# Tuning an antibody against HPr, swap by swap

The starting design is an antibody Fv that lies across a mostly helical face of its target, the phosphocarrier protein HPr from Eubacteriales.

Target sequence: MKEFTYQIREQNGIHARPAAQLVKEAQKFSSDLTVEKDGRSANLKKLFALMALNVRCGDKVVLSVSGPDEQNAMQSLKTFFQEYL

Starting design: VH: EVQLVQSGAEVKKPGASVKVSCKASGYTFTDYFMYWVRQAPGQGLEWIGEILPVIGYTNFNEKFKSRATLTVDTSTSTAYLELSSLRSEDTAVYYCARDDGDDYWGQGTLVTVSS VL: DIQMTQSPSSLSASVGDRVTITCKASQNVYLYLAWFQQKPGKAPKGLIYSASSLQSGVPSRFSGSGSGTDFTLTISSLQPEDFATYYCQQDFYLPWTFGQGTKVEIK

Modelled complex:
């Protein structure tokens, strides 16, 4: 299991465009991928669950990855957040 | 079992439009991106664009954006690529594919553009 | 657009050979690199995602490595069914782009 904490810099938060691309990236991996905000979690492979978290600019989120490809999955998610969020 | 079944070959004249269908089965159609790739005879692969059916979200290669339309019909689990203002260089096999780490591809649809 | 350059463009090899194909990206694409196999008259088939992760059902003789701009696909012991054309693709920067392909032929 891998964890990564990140503070969102994107002005509009995780809005529909980056949310769709993040879900696409998450769906590549066989690992379980979740994002947590304020004690609520969402499966990163499900668009509506992710959007329901209403992640905004300045929010801190925790990414959790567990599974056979967790190393690559975490690195890919870190890159996505750092470059686009 | 995931399957993507495409519509049959098309012959078109320059300036016409073509609409290729891709019927999906064996998975939750609305949850995954469907993307479109083409391959001209003897050539490599070229990405056209993608759609996420649950919200109709699309991205396009700018080369095709003015002429390509991606749509879905969620009631039939079918994706569509429409390409307008066809030219001879649009002659290619057009593929649909699901993009989720376990790639599944349609069988391809040959579109021939000739006068 | 990110240009993906494969080397070599073609190669001849015998069954049992170790085959190495390289893919260079014109810009850093991190781990956002996939490898595909295509046989004549067939649709492409995904082999590797995220630079080094093996697609389900792909034999373990296939492996991927690299990050950033330099990537390698290796077939440790070539089998008769491996004679095909191989493509890399990046999907970090739009538009998603493919390499020009590497044809692996029987010697």
């Amino acid at each position: 299991m891998k964890e990564f904490t990140y503070q969102i810099r994107e002005q509009n938060g995780i809005h529909a465009r980056p949310a769709a691309q993040l879900v696409k990236e998450a769906q590549k991996f066989s690992s379980d991928l979740t994002v947590e905000k304020d004690g609520r979690s969402a499966n990163l492979k499900k668009l509506f669950a992710l959007m329901a978290l209403n992640v905004r600019c300045g929010d801190k989120v925790v990414l959790s990855v567990s599974g056979p490809d967790e190393q690559n999955a975490m690195q890919s998610l870190k890159t996505f957040f750092q470059e686009y969020l | 079992e995931v399957q993507l079944v495409q519509s049959g070959a098309e012959v078109k004249k320059p300036g016409a439009s073509v609409k290729v269908s891709c019927k999906a089965s064996g998975y939750t159609f609305t949850d995954y991106f469907m993307y479109w790739v083409r391959q001209a005879p003897g050539q490599g692969l070229e990405w056209i664009g993608e759609i996420l059916p649950v919200i109709g979200y699309t991205n396009f290669n700018e080369k095709f954006k003015s002429r390509a339309t991606l749509t879905v019909d969620t009631s039939t689990s079918t994706a569509y690529l429409e390409l307008s203002s066809l030219r001879s260089e649009d002659t290619a096999v057009y593929y649909c594919a699901r993009d989720d780490g376990d790639d599944y591809w349609g069988q391809g649809t040959l579109v021939t553009v000739s006068s | 657009d990110i240009q993906m350059t494969q080397s070599p463009s073609s190669l001849s090899a015998s069954v049992g050979d170790r085959v190495t194909i390289t893919c260079k990206a014109s810009q850093n694409v991190y781990l956002y690199l996939a490898w595909f196999q295509q046989k004549p008259g067939k649709a492409p088939k995904g082999l590797i995602y995220s630079a080094s992760s093996l697609q389900s059902g792909v034999p373990s003789r296939f492996s991927g490595s690299g990050s950033g701009t330099d990537f390698t696909l290796t077939i440790s012991s070539l089998q008769p069914e491996d004679f095909a054309t191989y493509y890399c693709q990046q999907d970090f920067y739009l538009p998603w782009t493919f390499g020009q392909g590497t044809k692996v032929e029987i010697k």

The prefixes H: and L: mark the binder's heavy and light chains, and unprefixed residues belong to HPr. Numbering runs sequentially along each chain and follows no antibody scheme. Nothing here is measured: every structure and outcome is a computed prediction.

The heavy chain covers Ala20, Leu47 and Phe48 with hydrophobic side chains and meets Lys24 with acidic ones. The light chain reaches from Lys28 and Phe29 to the helical stretch between Asn72 and Tyr84. Each candidate is built on the best design so far and compared with it.

## H:D100G

H:Asp100, in CDR-H3, rests against Gln27. The glycine variant's predicted grip on the target is tighter than before.

Glycine only grazes Lys24, Gln27 and Lys28, so its own contacts don't explain the gain. It may let the loop settle more comfortably. The swap is carried forward.

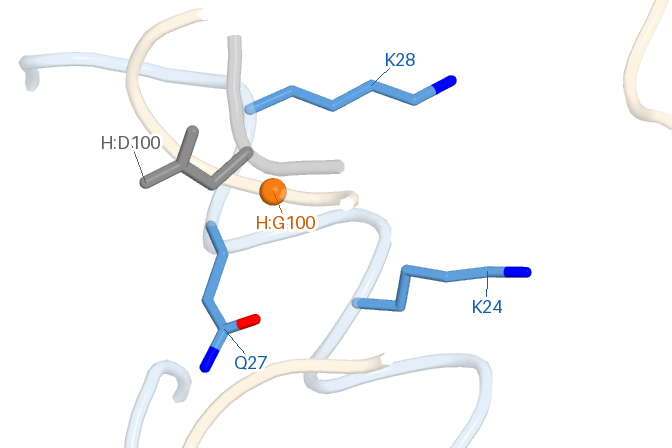
H:D100G near Lys24, Gln27 and Lys28, with the old side chain gray, the new one orange and target residues blue. Only one of the repeated predictions is pictured each time, with dashes for its possible hydrogen bonds; a bond that most other predictions lack is treated as absent in the text.

## H:F33Y

H:Phe33, in CDR-H1, lies against Ala20 and Lys24. With tyrosine here, the candidate is a weaker predicted binder.

The ring keeps its partners, but H:Glu50 loses its hydrogen bond to Gln21. The added hydroxyl may disturb that polar pairing. Phenylalanine stays.

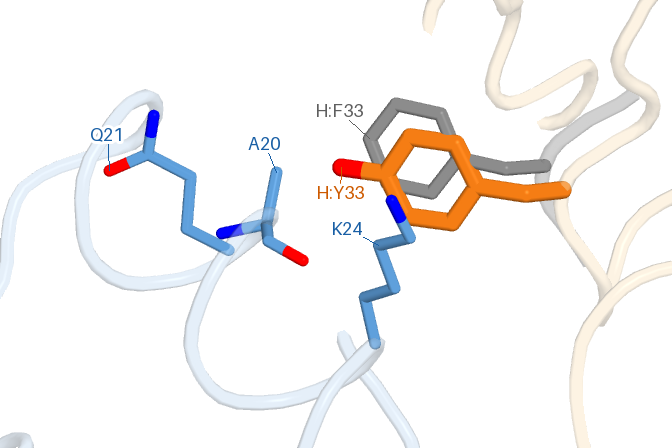
H:F33Y with target residues Ala20, Gln21 and Lys24.

## H:D99E

H:Asp99, in CDR-H3, presses against Lys24 and forms a salt bridge with it. The glutamate variant roughly keeps its predicted affinity.

The longer acid still touches Lys24, though without the bridge. Perhaps a nearby negative charge is enough. The swap is not adopted.

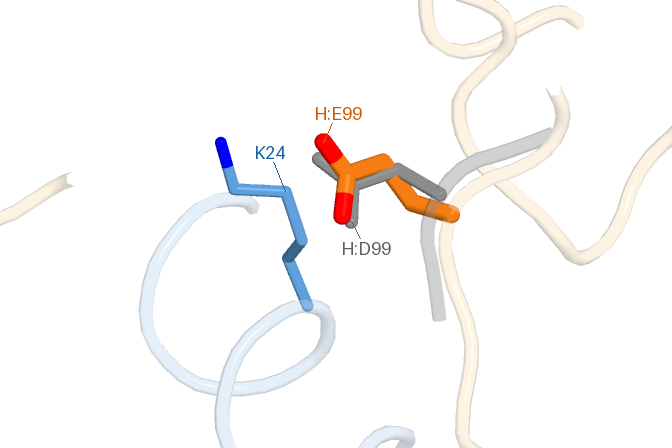
H:D99E beside the target's Lys24.

## H:L52F/L:Y93R

H:Leu52, in CDR-H2, contacts Ala20, while L:Tyr93, in CDR-L3, only brushes Tyr84. Swapping them for phenylalanine and arginine is predicted to help binding.

H:Phe52 reaches Leu47 as well as Ala20. L:Arg93 still just skims Tyr84, and L:Phe92 comes off Thr79. Fuller coverage of the hydrophobic patch is a plausible reason, though neither swap is tested alone. Both are carried forward.

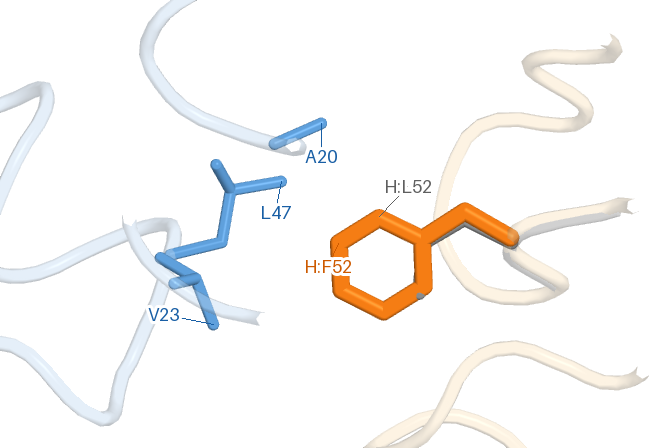
H:L52F with target residues Ala20, Val23 and Leu47.

## H:F52L/L:L94Y

H:Phe52, spanning Ala20 and Leu47, returns to leucine. L:Leu94, a CDR-L3 residue with no lasting target contact, becomes tyrosine. This candidate is expected to bind more loosely.

L:Tyr94 hydrogen-bonds to Lys24, but H:Leu52 gives up Leu47 and H:Glu50 loses its bond to Gln21. Those losses may outweigh the new bond. Neither swap is kept.

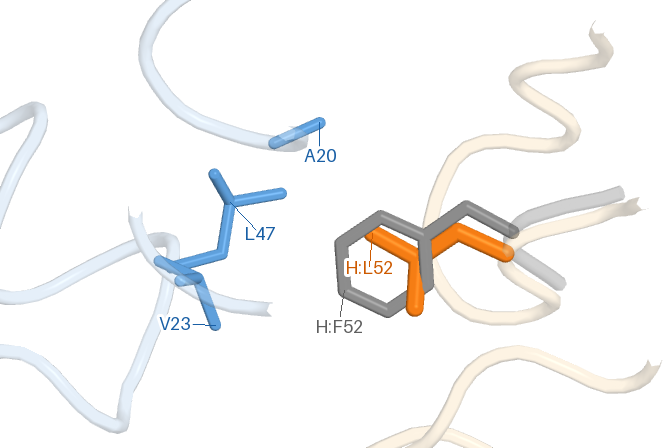
H:F52L with target residues Ala20, Val23 and Leu47.

## H:E50K/L:W96Q

H:Glu50, in CDR-H2, hydrogen-bonds to Gln21 and forms a salt bridge with Lys24. L:Trp96, in CDR-L3, lightly touches the same residues. With lysine and glutamine in their places, the modelled grip is far looser.

H:Lys50 still bonds to Gln21, but it puts a positive charge beside Lys24, and repulsion probably contributes. L:Gln96 finds no stable partner, and L:Tyr32 loses its bond to the Ser76 side chain. New contacts elsewhere, including a salt bridge from L:Asp91 to Lys24, don't compensate. The pair is dropped.

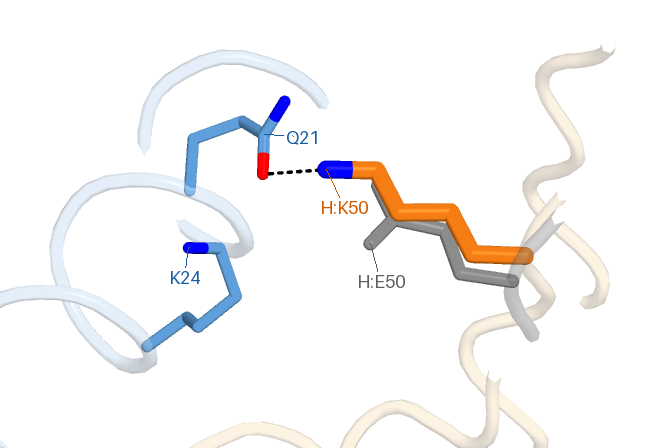
H:E50K beside the target's Gln21 and Lys24.

## H:D99E/L:Y32F

H:Asp99, paired with Lys24, again becomes glutamate, and L:Tyr32 becomes phenylalanine. This CDR-L1 tyrosine lies on Glu25 and Thr79 and hydrogen-bonds to the backbone and side chain of Ser76. The candidate is computed to be a weaker binder than the best design so far.

H:Glu99 keeps the salt bridge this time. L:Phe32 keeps the ring contacts but has no hydroxyl to offer Ser76. Since H:D99E alone is about neutral, that missing hydroxyl is the likely cause. Neither swap stays.

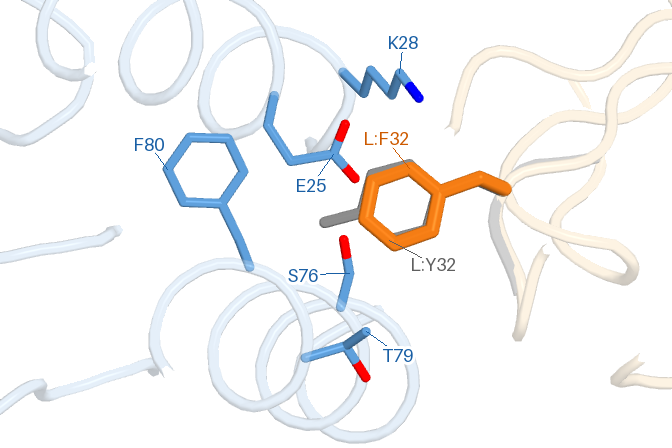
L:Y32F with target residues Glu25, Ser76 and Thr79.

## L:Y32N

Now L:Tyr32 alone, the partner of Glu25, Ser76 and Thr79, becomes asparagine. The variant loses predicted affinity.

Asparagine makes only glancing contact with Glu25, Lys28 and Thr79, and no bond to Ser76. Although polar, it seems too short to stand in for tyrosine. H:Phe52 picks up Val23, but the swap is set aside.

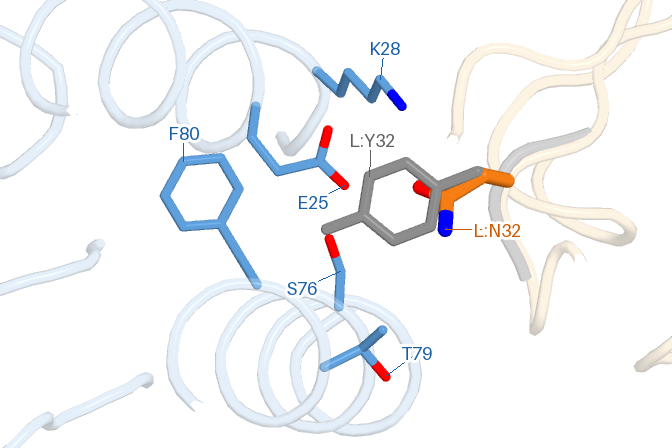
L:Y32N with target residues Glu25, Lys28, Ser76 and Thr79.

## H:Y32D/L:Y49K

H:Tyr32, in CDR-H1, leans on Gln27. The framework residue L:Tyr49 lies against Lys28 and Phe29 and hydrogen-bonds to Asp69. Changing them to aspartate and lysine is predicted to hurt binding badly.

H:Asp32 hardly reaches Gln27, and L:Lys49 retains only Lys28. L:Tyr30 also stops packing against Glu83, and L:Tyr32 loses its bond to the Ser76 side chain. The charged replacements probably lack the broad surfaces the rings supply, though the blame can't be divided. Both tyrosines stay.

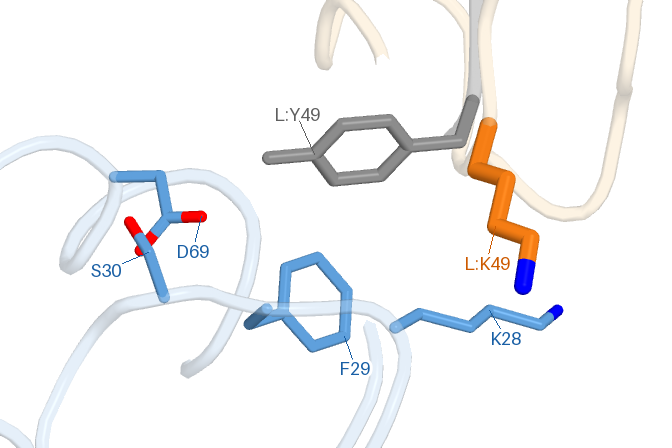
L:Y49K with target residues Lys28, Phe29 and Asp69.

## H:N59Y/L:W96H

H:Asn59, in CDR-H2, skims Arg17 and Gln21, while L:Trp96 skims Gln21 and Lys24. With tyrosine and histidine there, the candidate is expected to bind much like the best design so far.

H:Tyr59 settles against Arg17 and Gln21 and bonds to the Arg17 backbone, while L:His96 just grazes Lys24. Among other shifts, H:Tyr57 trades Ala20 for Ala16, and L:Tyr32 releases the Ser76 side chain. Gains and losses may cancel. The pair is not adopted.

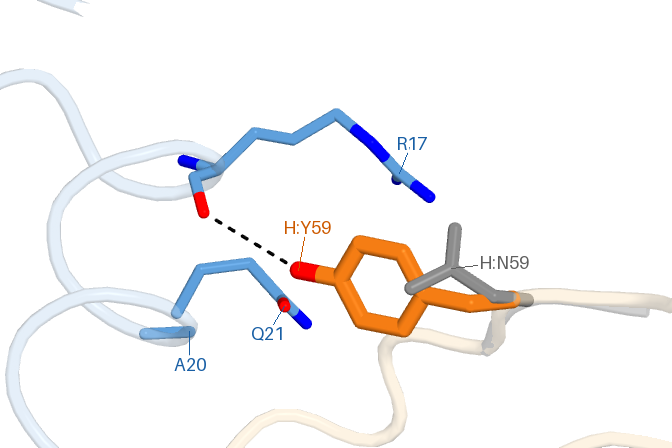
H:N59Y with target residues Arg17, Ala20 and Gln21.

## H:G101P

H:Gly101, in CDR-H3, shares a backbone-to-backbone hydrogen bond with Gln27. The proline variant's predicted grip is about as tight as before.

Proline loses that bond and sits loosely by Gln27, Lys28 and Phe29. A stiffer loop might offset the loss, as might new contacts from H:Phe52 to Val23 and L:Leu31 to Asn72. Glycine stays.

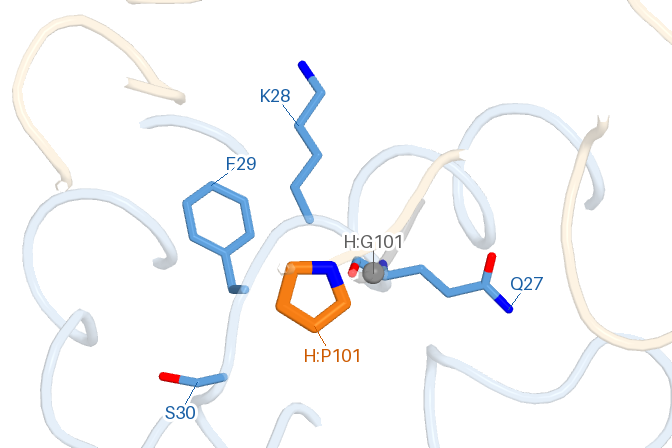
H:G101P with target residues Gln27, Lys28 and Phe29.

## H:F52L/L:Y30T

H:Phe52 covers Ala20 and Leu47. L:Tyr30, in CDR-L1, lies against Thr79 and Glu83 and hydrogen-bonds to the latter. With leucine and threonine in their places, the candidate is a weaker predicted binder.

H:Leu52 scarcely touches its patch, and L:Thr30 keeps only Thr79. L:Leu31 gains Ser76, but L:Ser50 and L:Ser52 lose their bonds to Asn72. Thinner packing and the loosening around Asn72 could each matter. The pair is dropped.

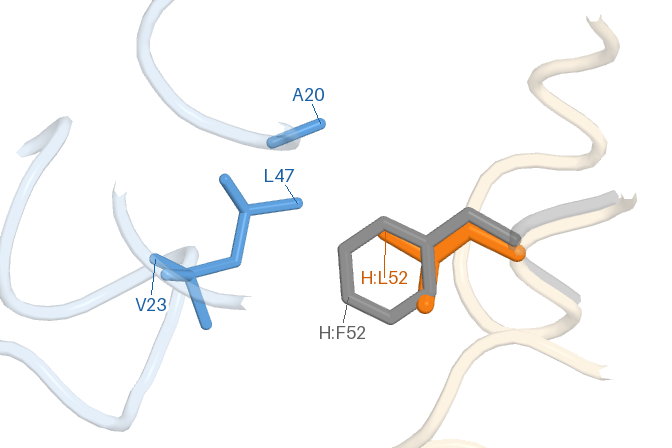
H:F52L beside the target's Ala20, Val23 and Leu47.

## L:Y30H/L:S53N

L:Tyr30, on Thr79 and Glu83, becomes histidine. L:Ser53, a CDR-L2 residue hydrogen-bonded to Asn72, becomes asparagine. The variant gains predicted affinity.

L:Asn53 keeps the bond and also nestles against Asn72, as does L:Leu31. L:His30 holds Thr79 but gives up Glu83, and L:Phe92 regains Thr79. L:Tyr32 loses its bond to the Ser76 side chain while keeping the backbone one. A snugger fit around Asn72 may be responsible, but the swaps aren't tested separately. Both are carried forward.

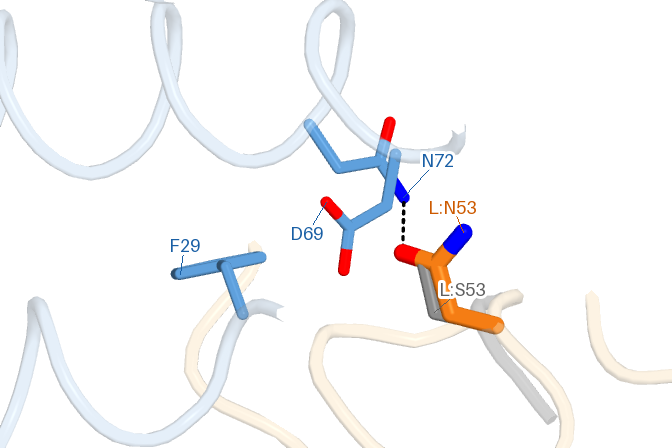
L:S53N with target residues Phe29, Asp69 and Asn72.

## H:E50L/H:D99E

H:Glu50 and H:Asp99 each form a salt bridge with Lys24, and H:Glu50 also bonds to Gln21. Swapping them for leucine and glutamate is predicted to hurt binding severely.

The modelled complex is too uncertain to read contacts from. Since H:D99E is tolerated alone, suspicion falls on the leucine, which offers neither a charge nor a hydrogen-bonding side chain. Neither swap is kept.

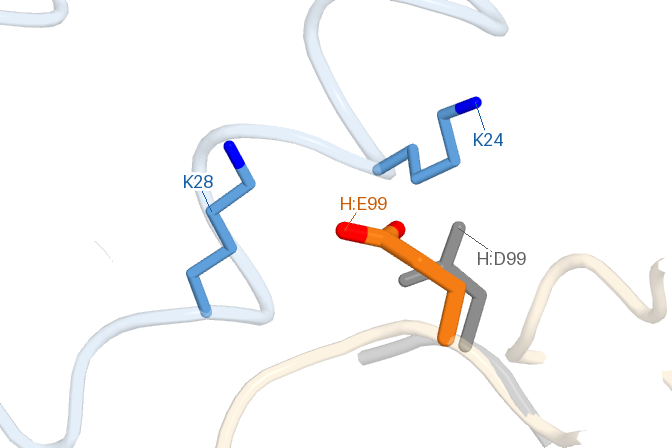
H:D99E near the target's Lys24 and Lys28, with the variant superimposed on the earlier design's pose.

## H:Y32T/H:F33L

H:Tyr32 rests on Gln27, and its neighbor H:Phe33 on Ala20 and Lys24. With threonine and leucine instead, the candidate is expected to bind more loosely.

H:Thr32 only brushes Gln27, and H:Leu33 keeps Lys24 but loses Ala20. H:Glu50 also lets go of Gln21. The smaller side chains seem to cover the helix less well, despite new links from H:Asn59 to Arg17 and L:Asp91 to Lys24. Both rings stay.

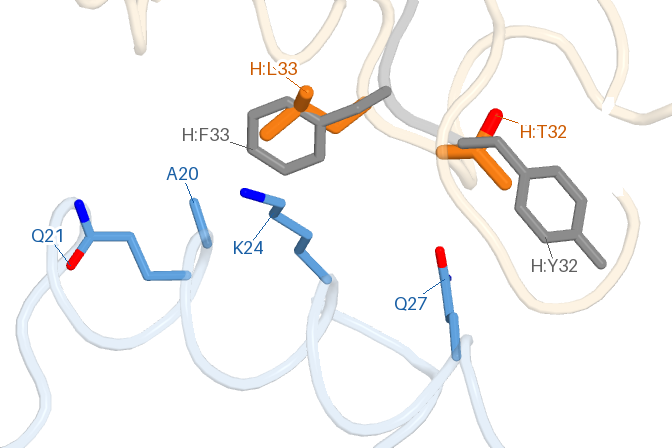
H:Y32T/H:F33L with target residues Ala20, Gln21, Lys24 and Gln27.

## H:F33S/H:I55V

H:Phe33, on Ala20 and Lys24, becomes serine. H:Ile55, a CDR-H2 residue against Leu47 and Phe48, becomes valine. The computed grip is far looser than before.

The binder sits differently, with H:Ser33 faintly touching Leu47 and H:Val55 against Arg17. Trimming both side chains probably removes hydrophobic bulk that positions the heavy chain. The pair is dropped.

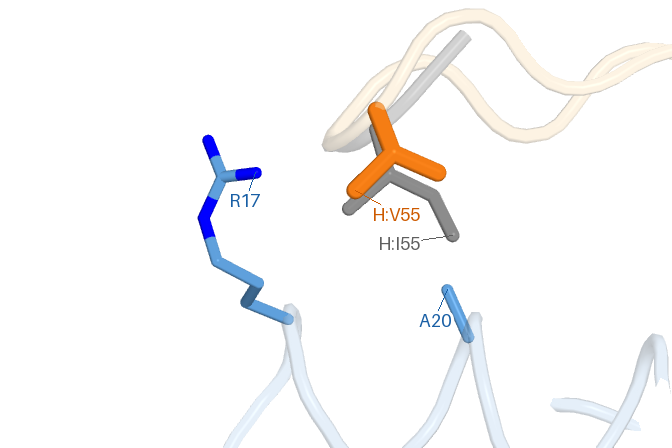
H:I55V near the target's Arg17 and Ala20, with the old binder superimposed on the new pose.

## L:Y32V/L:F92R

L:Tyr32 lies on Glu25, Ser76 and Thr79 and bonds to the Ser76 backbone. L:Phe92, in CDR-L3, covers Thr79, Glu83 and Tyr84, and its backbone bonds to Tyr84. With valine and arginine there, the candidate is a far weaker predicted binder.

L:Val32 hardly reaches Glu25 and Lys28. L:Arg92 forms a salt bridge with Glu83 and a hydrogen bond to Tyr84, but these apparently can't replace the lost aromatic packing. The heavy chain shifts too, as H:Glu50 loses its bond to Gln21 and H:Ile55 comes off Phe48. Neither swap is kept.

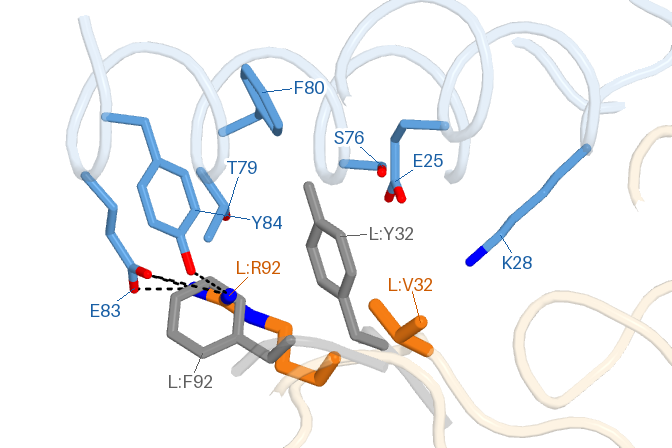
L:Y32V/L:F92R with target residues Glu25, Ser76, Thr79, Glu83 and Tyr84.

## The final design

The best design overall carries H:L52F/H:D100G/L:Y30H/L:S53N/L:Y93R.

Final sequence: VH: EVQLVQSGAEVKKPGASVKVSCKASGYTFTDYFMYWVRQAPGQGLEWIGEIFPVIGYTNFNEKFKSRATLTVDTSTSTAYLELSSLRSEDTAVYYCARDGGDDYWGQGTLVTVSS VL: DIQMTQSPSSLSASVGDRVTITCKASQNVHLYLAWFQQKPGKAPKGLIYSASNLQSGVPSRFSGSGSGTDFTLTISSLQPEDFATYYCQQDFRLPWTFGQGTKVEIK

It is predicted to bind far better than the starting design, and its interface is modelled with confidence. In this complex, L:Arg93 forms a salt bridge with Glu83.

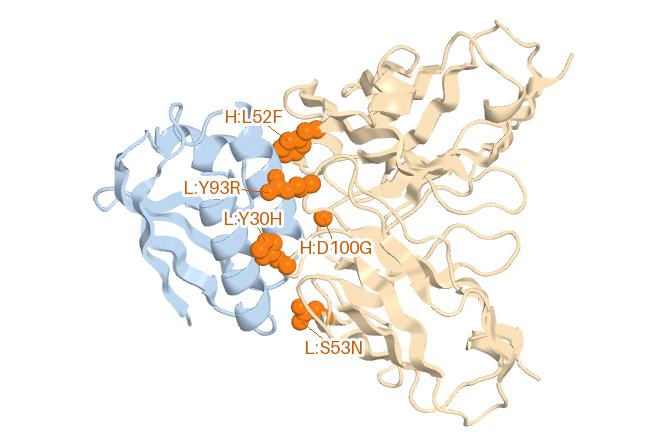
The final complex, with the target pale blue, the binder pale orange and side chains that differ from the start as orange spheres.

## What HPr wants from a binder

On the heavy chain, the predictions favor acids facing Lys24: H:Glu50, which also bonds to Gln21, and either aspartate or glutamate at H:99. They favor hydrophobic bulk over Ala20, Leu47 and Phe48, supplied by H:Phe33, H:Phe52 and H:Ile55. Near Gln27, they prefer glycine to aspartate at H:100 and appear to favor the ring of H:Tyr32.

On the light chain, they favor L:Tyr32, with its ring on Glu25 and Thr79 and its hydroxyl reaching the Ser76 backbone. Paired swaps, which are less conclusive, point to aromatic rings at L:49 and L:92 and close polar contact with Asn72, as from L:Asn53.

The predictions argue against a positive or nonpolar side chain at H:50, an added hydroxyl at H:33, and small or charged replacements for the central aromatic rings. A new hydrogen bond or salt bridge is no guarantee of tighter predicted binding, especially when it comes at the cost of packing.